Researcher: The target is a putative bacterial nucleotidyltransferase: MHGSSWNSVRVTFPSLSLEEVVQRIRDSLPRLAQQLPLQRVVLFGSYARGRFTARSDIDLLVVYHAPPVADAFQRVRRAIPLRALEPHVYSVSEAQAVAAVLERMTRDGIVLFDS

The starting nanobody is: EVQLLESGGGEVQPGGSLRLSCAASGFTFRNAQMSWYRQAPGKQREWVSTILLSGSTYYAESVKGRFTISRDNAKNTLYLQMSSLRAEDTAVYYCAALVISYDSSGYIVGGLRMYWGQGTLVTVKP

Structure prediction before any mutation:
């Protein structure tokens, strides 16, 4: 943040490279695994396709074993401290109900965990 | 090297009980997420149960109420107590460990690694 006035200064956050995003998520997976019985974690969207900007979301699919856990989204948020993270969190049964949609969303994705 | 050695499988009548054990070595057991999976003849491997580091337990719907997962961190051993066994429980049961690698400074090196045991056969007679 620079300058004498917020109205006259464009504030941008540094973008992370794909390799940096992948490594930060990988480094966070042990903490996430302590919170949920993980089945699958996939980075998808603009980051996985290499078509991201400084404002792009980091889209992450997380599928866990077990019936739906009410605070699963918050557990993922706490475990993976990335500002731009957009978690998409499903139990196995929820993921099965929308399997075709998830397959299309993550087709070009980077698999970070698969049990 | 990581080793997972299952035992306790065998033949049992319907309604019977068995206790499976998995002896673990080559990693810090208390810091690993531990699971049981099974594979019936001609079927894909399926998840059975997981115990988190916190002690929280999760079960597949098909075994909930009949199976109990537990761990003894002092003995580096994972257990599966199976009761009210049915013919459909016939499978090879696998111990699995989700292992975190740390460097000498305590930072995580590499990603999560899943390790598998050799399996132990449970046969529930028809």
């Amino acid at each position: 943040m620079h300058g004498s006035s917020w109205n006259s200064v464009r504030v941008t956050f540094p973008s992370l490279s794909l390799e940096e995003v992948v490594q930060r998520i990988r480094d966070s997976l042990p903490r996430l695994a302590q919170q949920l019985p993980l089945q699958r974690v996939v980075l998808f969207g603009s980051y996985a396709r290499g078509r991201f900007t400084a404002r792009s979301d980091i889209d992450l699919l997380v599928v866990y074993h077990a019936p739906p856990v009410a605070d699963a989204f918050q557990r993922v948020r706490r475990a993976i401290p990335l500002r731009a993270l957009e978690p998409h969190v499903y139990s196995v049964s929820e993921a099965q109900a929308v399997a075709a949609v998830l397959e299309r969303m993550t087709r070009d994705g980077i698999v970070l965990f698969d049990s | 090297e990581v080793q997972l050695l299952e035992s306790g499988g065998g033949e049992v009548q319907p309604g019977g009980s068995l206790r499976l054990s998995c002896a673990a070595s080559g990693f810090t057991f208390r810091n690993a997420q531990m699971s049981w999976y099974r594979q019936a003849p001609g079927k894909q491997r399926e998840w059975v149960s997981t115990i988190l580091l916190s002690g929280s337990t999760y079960y597949a719907e098909s075994v909930k109420g009949r199976f109990t997962i537990s761990r003894d961190n002092a003995k580096n051993t994972l257990y599966l107590q199976m009761s009210s066994l049915r013919a459909e429980d016939t499978a090879v049961y696998y111990c699995a460990a989700l292992v975190i690698s740390y460097d000498s400074s305590g930072y995580i090196v590499g990603g999560l690694r899943m390790y598998w045991g050799q399996g132990t056969l449970v046969t529930v007679k028809p």

Where do they meet?

Modeller: Every statement here about structure or binding comes from computation, not experiment. Numbering is sequential along each chain, with no antibody scheme.

In the binder's CDR1, Gln33 hydrogen-bonds to the backbone of target Ala33 and Leu36. CDR2 covers target Gln34, Gln35 and Pro37 and reaches Ala66 and Arg75. CDR3 lies against a nonpolar patch of target Leu29, Pro30 and Phe113, while the framework meets target His65 and Ser115.

Researcher: Take the binder mutations L53S+L112A. Leu53 rests on target Gln34, and Leu112 on that nonpolar patch.

Modeller: This design is expected to be a stronger binder and becomes the parent, the basis for further mutations. Ser53 grazes target Gln34, and Ala112 keeps only target Phe113. Binder Gln33 adds a hydrogen bond to target Leu38's backbone, and both it and Leu52 gain contact with target Pro37. Smaller side chains may let the loops settle, but neither mutation can be credited alone.

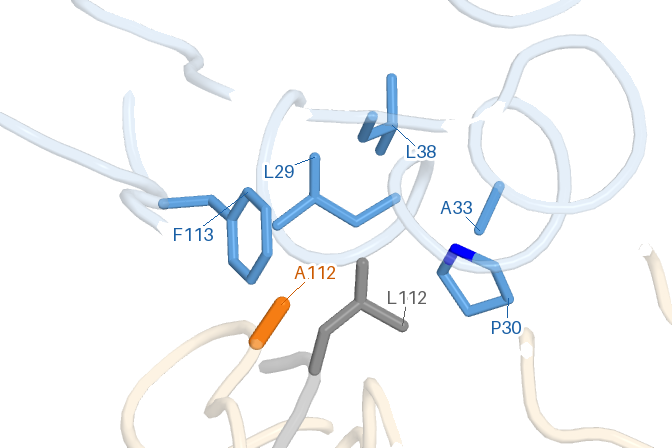
L112A, old side chain gray and new orange, with target Leu29, Pro30 and Phe113 in blue. These views use one predicted model apiece and draw its polar contacts as dashes; the text counts only contacts that most of the models share.

Researcher: What about Q33F? Binder Gln33 now bonds to the backbone of target Ala33, Leu36 and Leu38.

Modeller: It is expected to be a much weaker binder than the parent. No reliable pose emerges, probably because phenylalanine cannot replace the amide's hydrogen bonds.

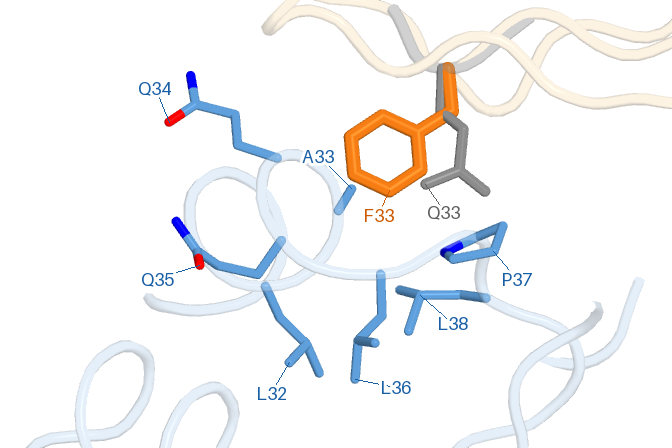
Q33F laid onto the parent's pose, beside target Ala33, Leu36 and Leu38.

Researcher: And Q33H+L98I? Besides that glutamine, it changes CDR3's Leu98, which touches target Leu38 and Phe113.

Modeller: A much weaker binder is expected. The pose changes: His33 bonds only to target Ala33, and Ile98 meets target His65. The lost hydrogen bonds may matter, though either mutation could be responsible.

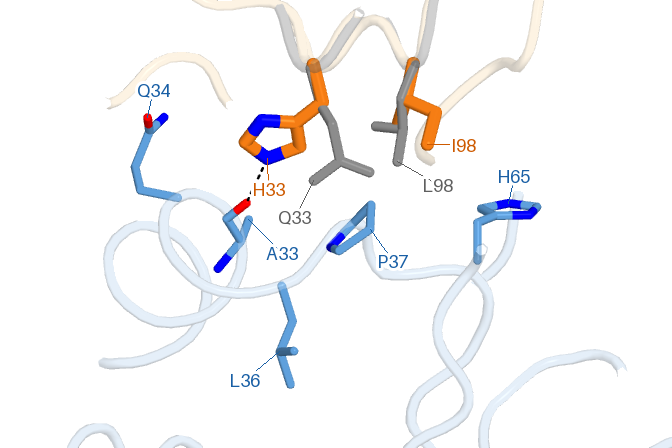
Q33H+L98I, the parent laid onto the new pose, near target Ala33, Pro37 and His65.

Researcher: Q33W+M114P changes the same glutamine and CDR3's Met114, which lies against target Phe113 and Ser115.

Modeller: That is expected to be a far weaker binder, and it cannot be placed with confidence. Tryptophan may crowd the target backbone, and proline may distort CDR3.

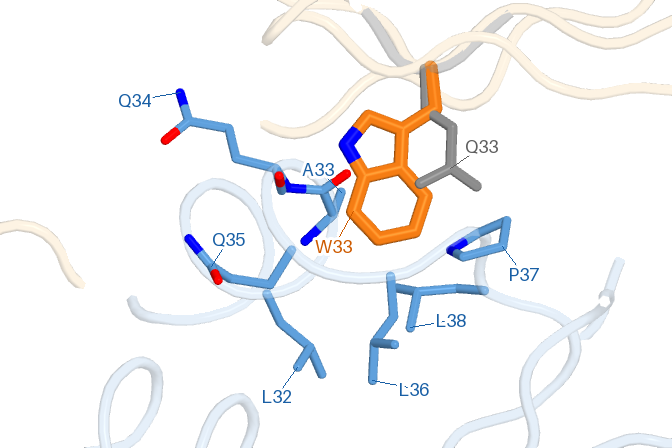
Q33W laid onto the parent's pose, along target Leu32 to Leu38.

Researcher: How does Y58R fare? In CDR2, Tyr58 contacts target Pro37 and Ala66 and hydrogen-bonds to Arg75.

Modeller: Expect a much weaker binder, with no dependable pose. Arginine plausibly sacrifices ring packing while bringing positive charge near target Arg75.

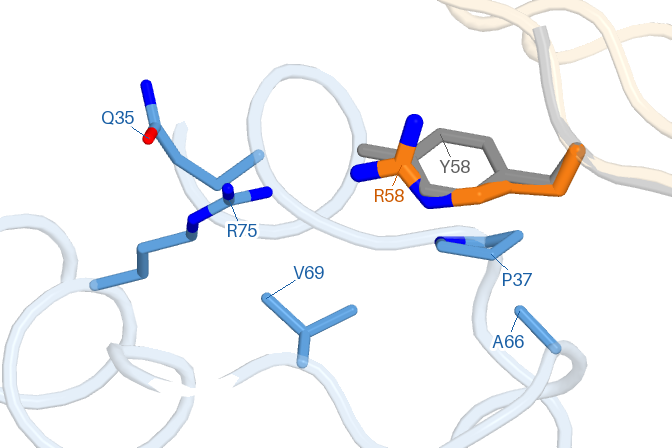
Y58R laid onto the parent's pose, near target Pro37, Ala66 and Arg75.

Researcher: Consider Q33R+S53V, replacing the backbone-bonding glutamine and the serine that grazes target Gln34.

Modeller: It is expected to be a far weaker binder. Its placement is uncertain. Arginine donates hydrogen bonds but may be too long here, and valine's share is unknown.

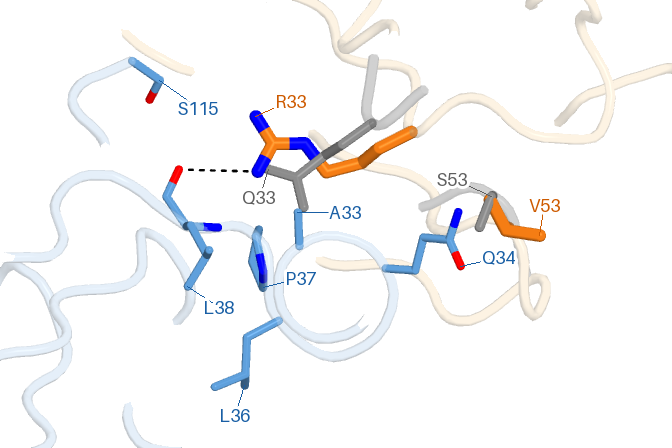
Q33R+S53V with target Ala33, Gln34, Leu36 and Leu38.

Researcher: What does M114F do, where methionine meets target Phe113 and Ser115?

Modeller: The expectation is a much weaker binder, without a convincing pose. A rigid ring may not fit where a flexible chain does.

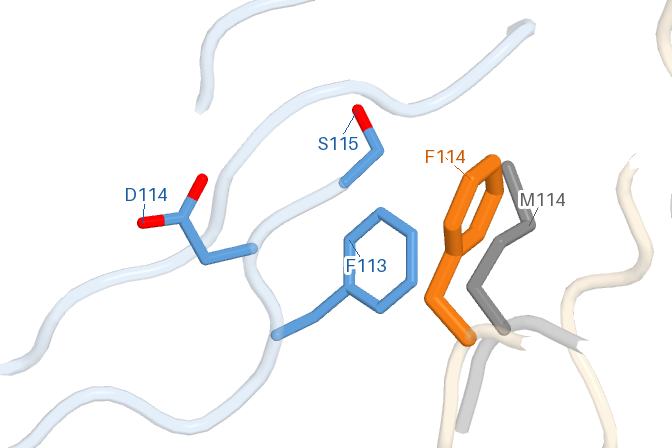
M114F beside target Phe113, Asp114 and Ser115.

Researcher: And Q33Y, at the glutamine that holds the target backbone?

Modeller: This is expected to be a far weaker binder. No trustworthy pose appears, suggesting that a hydroxyl on a bulky ring cannot stand in for the amide.

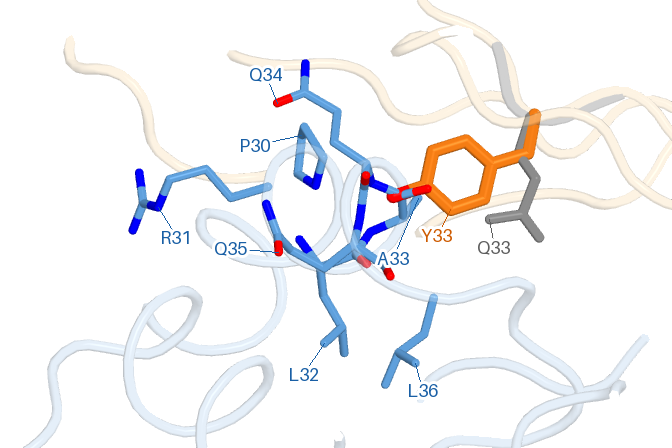
Q33Y laid onto the parent's pose, along target Pro30 to Leu36.

Researcher: Y102E+R113L alters two CDR3 residues. Tyr102 only brushes target Pro30, and Arg113 target Phe113.

Modeller: The pair is expected to give a much weaker binder. Neither replacement keeps a consistent target contact. Losing such light contacts doesn't explain so large a drop.

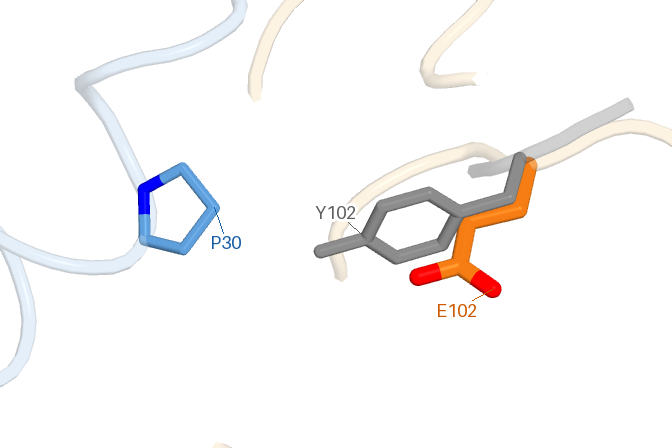
Y102E near target Pro30.

Researcher: What about L52V? In CDR2, Leu52 lies along target Gln35, Leu36 and Pro37.

Modeller: It is expected to be a far weaker binder, with no reliable placement. Valine is shorter and branches nearer the backbone, so it may not reach this surface.

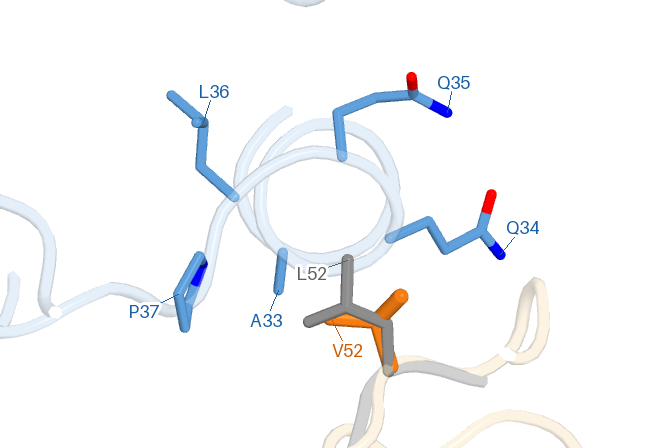
L52V beside target Gln35, Leu36 and Pro37.

Researcher: And A112V? Binder Ala112 touches just target Phe113.

Modeller: A stronger binder is expected, and this becomes the parent. Val112 reaches target Leu29, Pro30 and Phe113, and binder Gly111 bonds backbone to backbone with target Arg26. Better coverage of the nonpolar patch may outweigh packing lost by binder Leu52 and Ile108.

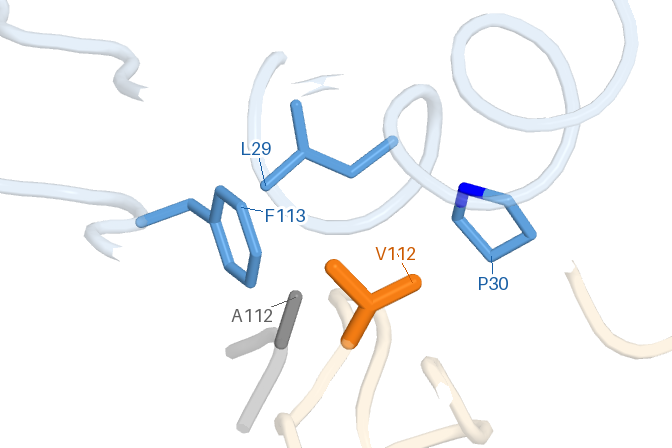
A112V with target Leu29, Pro30 and Phe113.

Researcher: G110Y replaces a CDR3 glycine that skims target Gln23, Arg26 and Asp27.

Modeller: This is expected to be a stronger binder and is carried forward as the parent. Tyr110 itself only grazes target Arg26, but neighbouring Val109 gains packing against target Asp27 and Pro30, and its backbone bonds to Asp27. Binder Gly111 loses its bond, and Val112 leaves target Pro30. Replacing flexible glycine may favor a loop shape that presents Val109 to the helix.

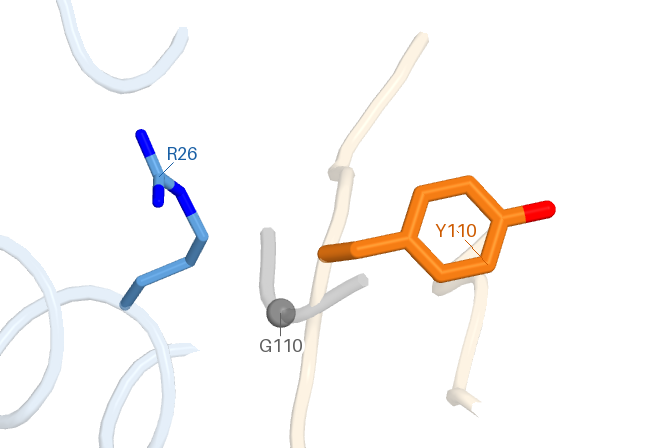
G110Y, the previous parent laid onto the new pose, near target Arg26.

Researcher: How about S54Q+V109W? CDR2's Ser54 brushes target Gln34. Val109 rests on target Arg26, Asp27 and Pro30, its backbone bonding to Gln23 and Asp27.

Modeller: Expect a much weaker binder. Gln54 remains peripheral, while Trp109 keeps target Arg26 and Asp27 but loses Pro30 and the hydrogen bonds. Its bulk may displace the loop, though the mutations aren't separated.

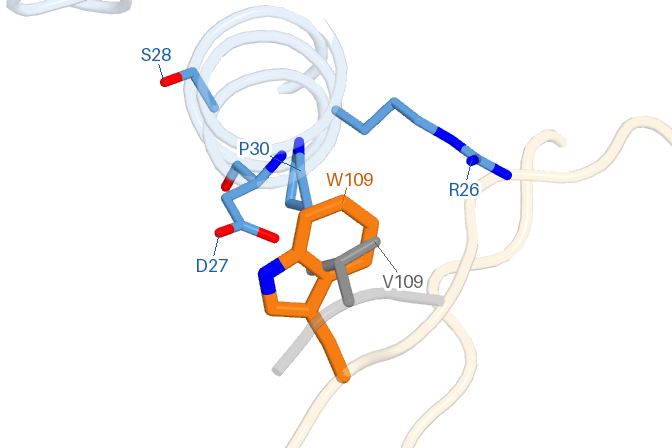
V109W, the parent laid onto the new pose, near target Arg26, Asp27 and Pro30.

Researcher: What does Q33Y do in this parent, where Gln33 makes the same bonds to the target backbone?

Modeller: Again it is expected to be a far weaker binder, lacking a credible pose. The CDR3 changes apparently cannot compensate for losing the amide.

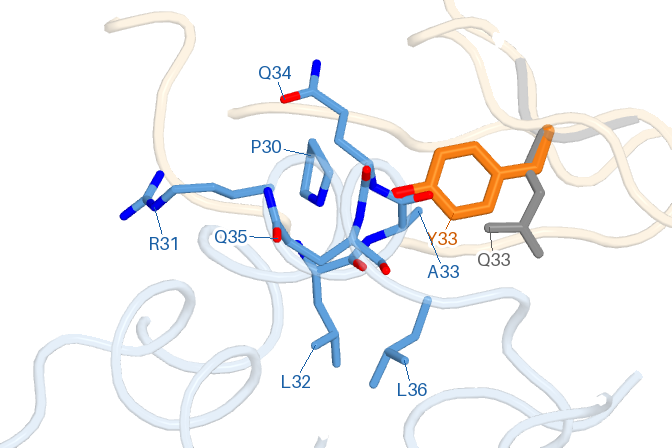
Q33Y laid onto this parent's pose, near target Ala33 and Leu36.

Researcher: Consider I108P+V112M. In CDR3, Ile108 skims target Gln23 and Asp27, and Val112 contacts target Leu29 and Phe113.

Modeller: A much weaker binder is expected. Both replacements reach target Pro30, and Pro108 also presses against Asp27. However, binder Leu98 loses target Ala33 and Leu38, and Val109 its bond to target Gln23. The local gains may come at the cost of shifting the rest of CDR3.

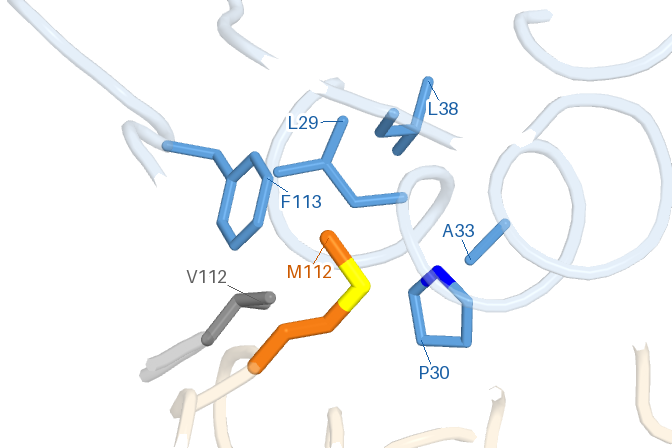
V112M with target Leu29, Pro30 and Phe113.

Researcher: And I100V+M114L? CDR3's Ile100 sits on target Pro30, and Met114 on target Phe113 and Ser115.

Modeller: It is expected to bind about as well, so the parent stays. Both positions keep their contacts, probably because the replacements are similarly aliphatic.

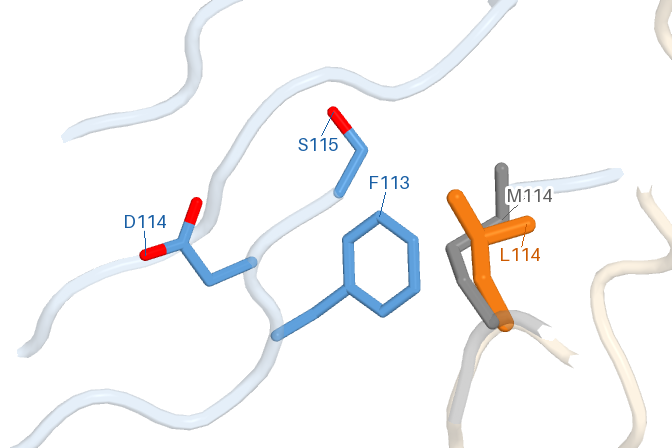
M114L beside target Phe113, Asp114 and Ser115.

Researcher: What about Y102R, at the tyrosine brushing target Pro30?

Modeller: Predicted binding is essentially unchanged, and the parent is retained. Arg102 makes no lasting contact. Binder Val109 loses some packing and its bond to target Asp27, while Val112 regains target Pro30, perhaps partly compensating.

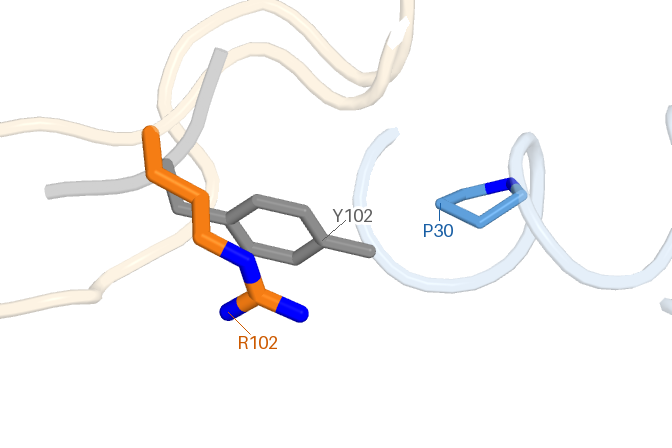
Y102R near target Pro30.

Researcher: Which design comes out best overall?

Modeller: The one carrying L53S+G110Y+L112V relative to the start. It has a confidently modelled interface and is expected to be a much stronger binder than the starting nanobody: EVQLLESGGGEVQPGGSLRLSCAASGFTFRNAQMSWYRQAPGKQREWVSTILSSGSTYYAESVKGRFTISRDNAKNTLYLQMSSLRAEDTAVYYCAALVISYDSSGYIVYGVRMYWGQGTLVTVKP

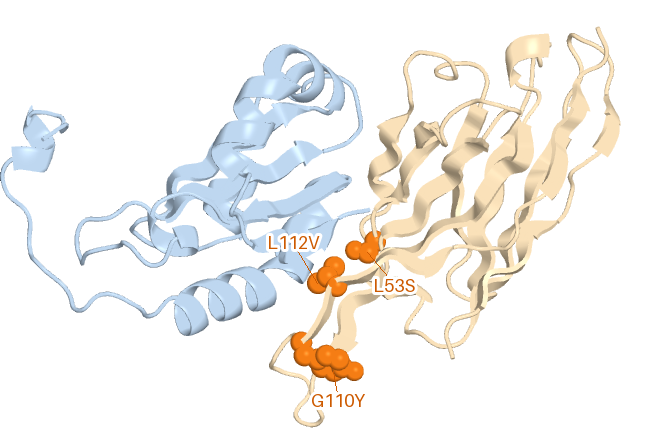
The final complex, target pale blue and binder pale orange, with side chains that differ from the start as orange spheres.

Researcher: So what does this target want from a binder?

Modeller: The predictions favor glutamine at binder position 33, bonding to the backbone of target Ala33, Leu36 and Leu38. In CDR2 they favor Leu52's reach toward target Gln35, and Tyr58's ring and hydroxyl for target Pro37, Ala66 and Arg75.

In CDR3, they favor moderate aliphatic side chains: Leu98, Val112 and Met114 around target Phe113, and Ile100 on target Pro30, with Val100 and Leu114 tolerated together. Binder Val109 holds the target helix, apparently helped by Tyr110.

They disfavor aromatic rings at binder positions 33 and 114, valine at 52 and arginine at 58. Bulkier residues at 109 or 112 and prolines in CDR3 also look risky, although that evidence comes only from paired mutations.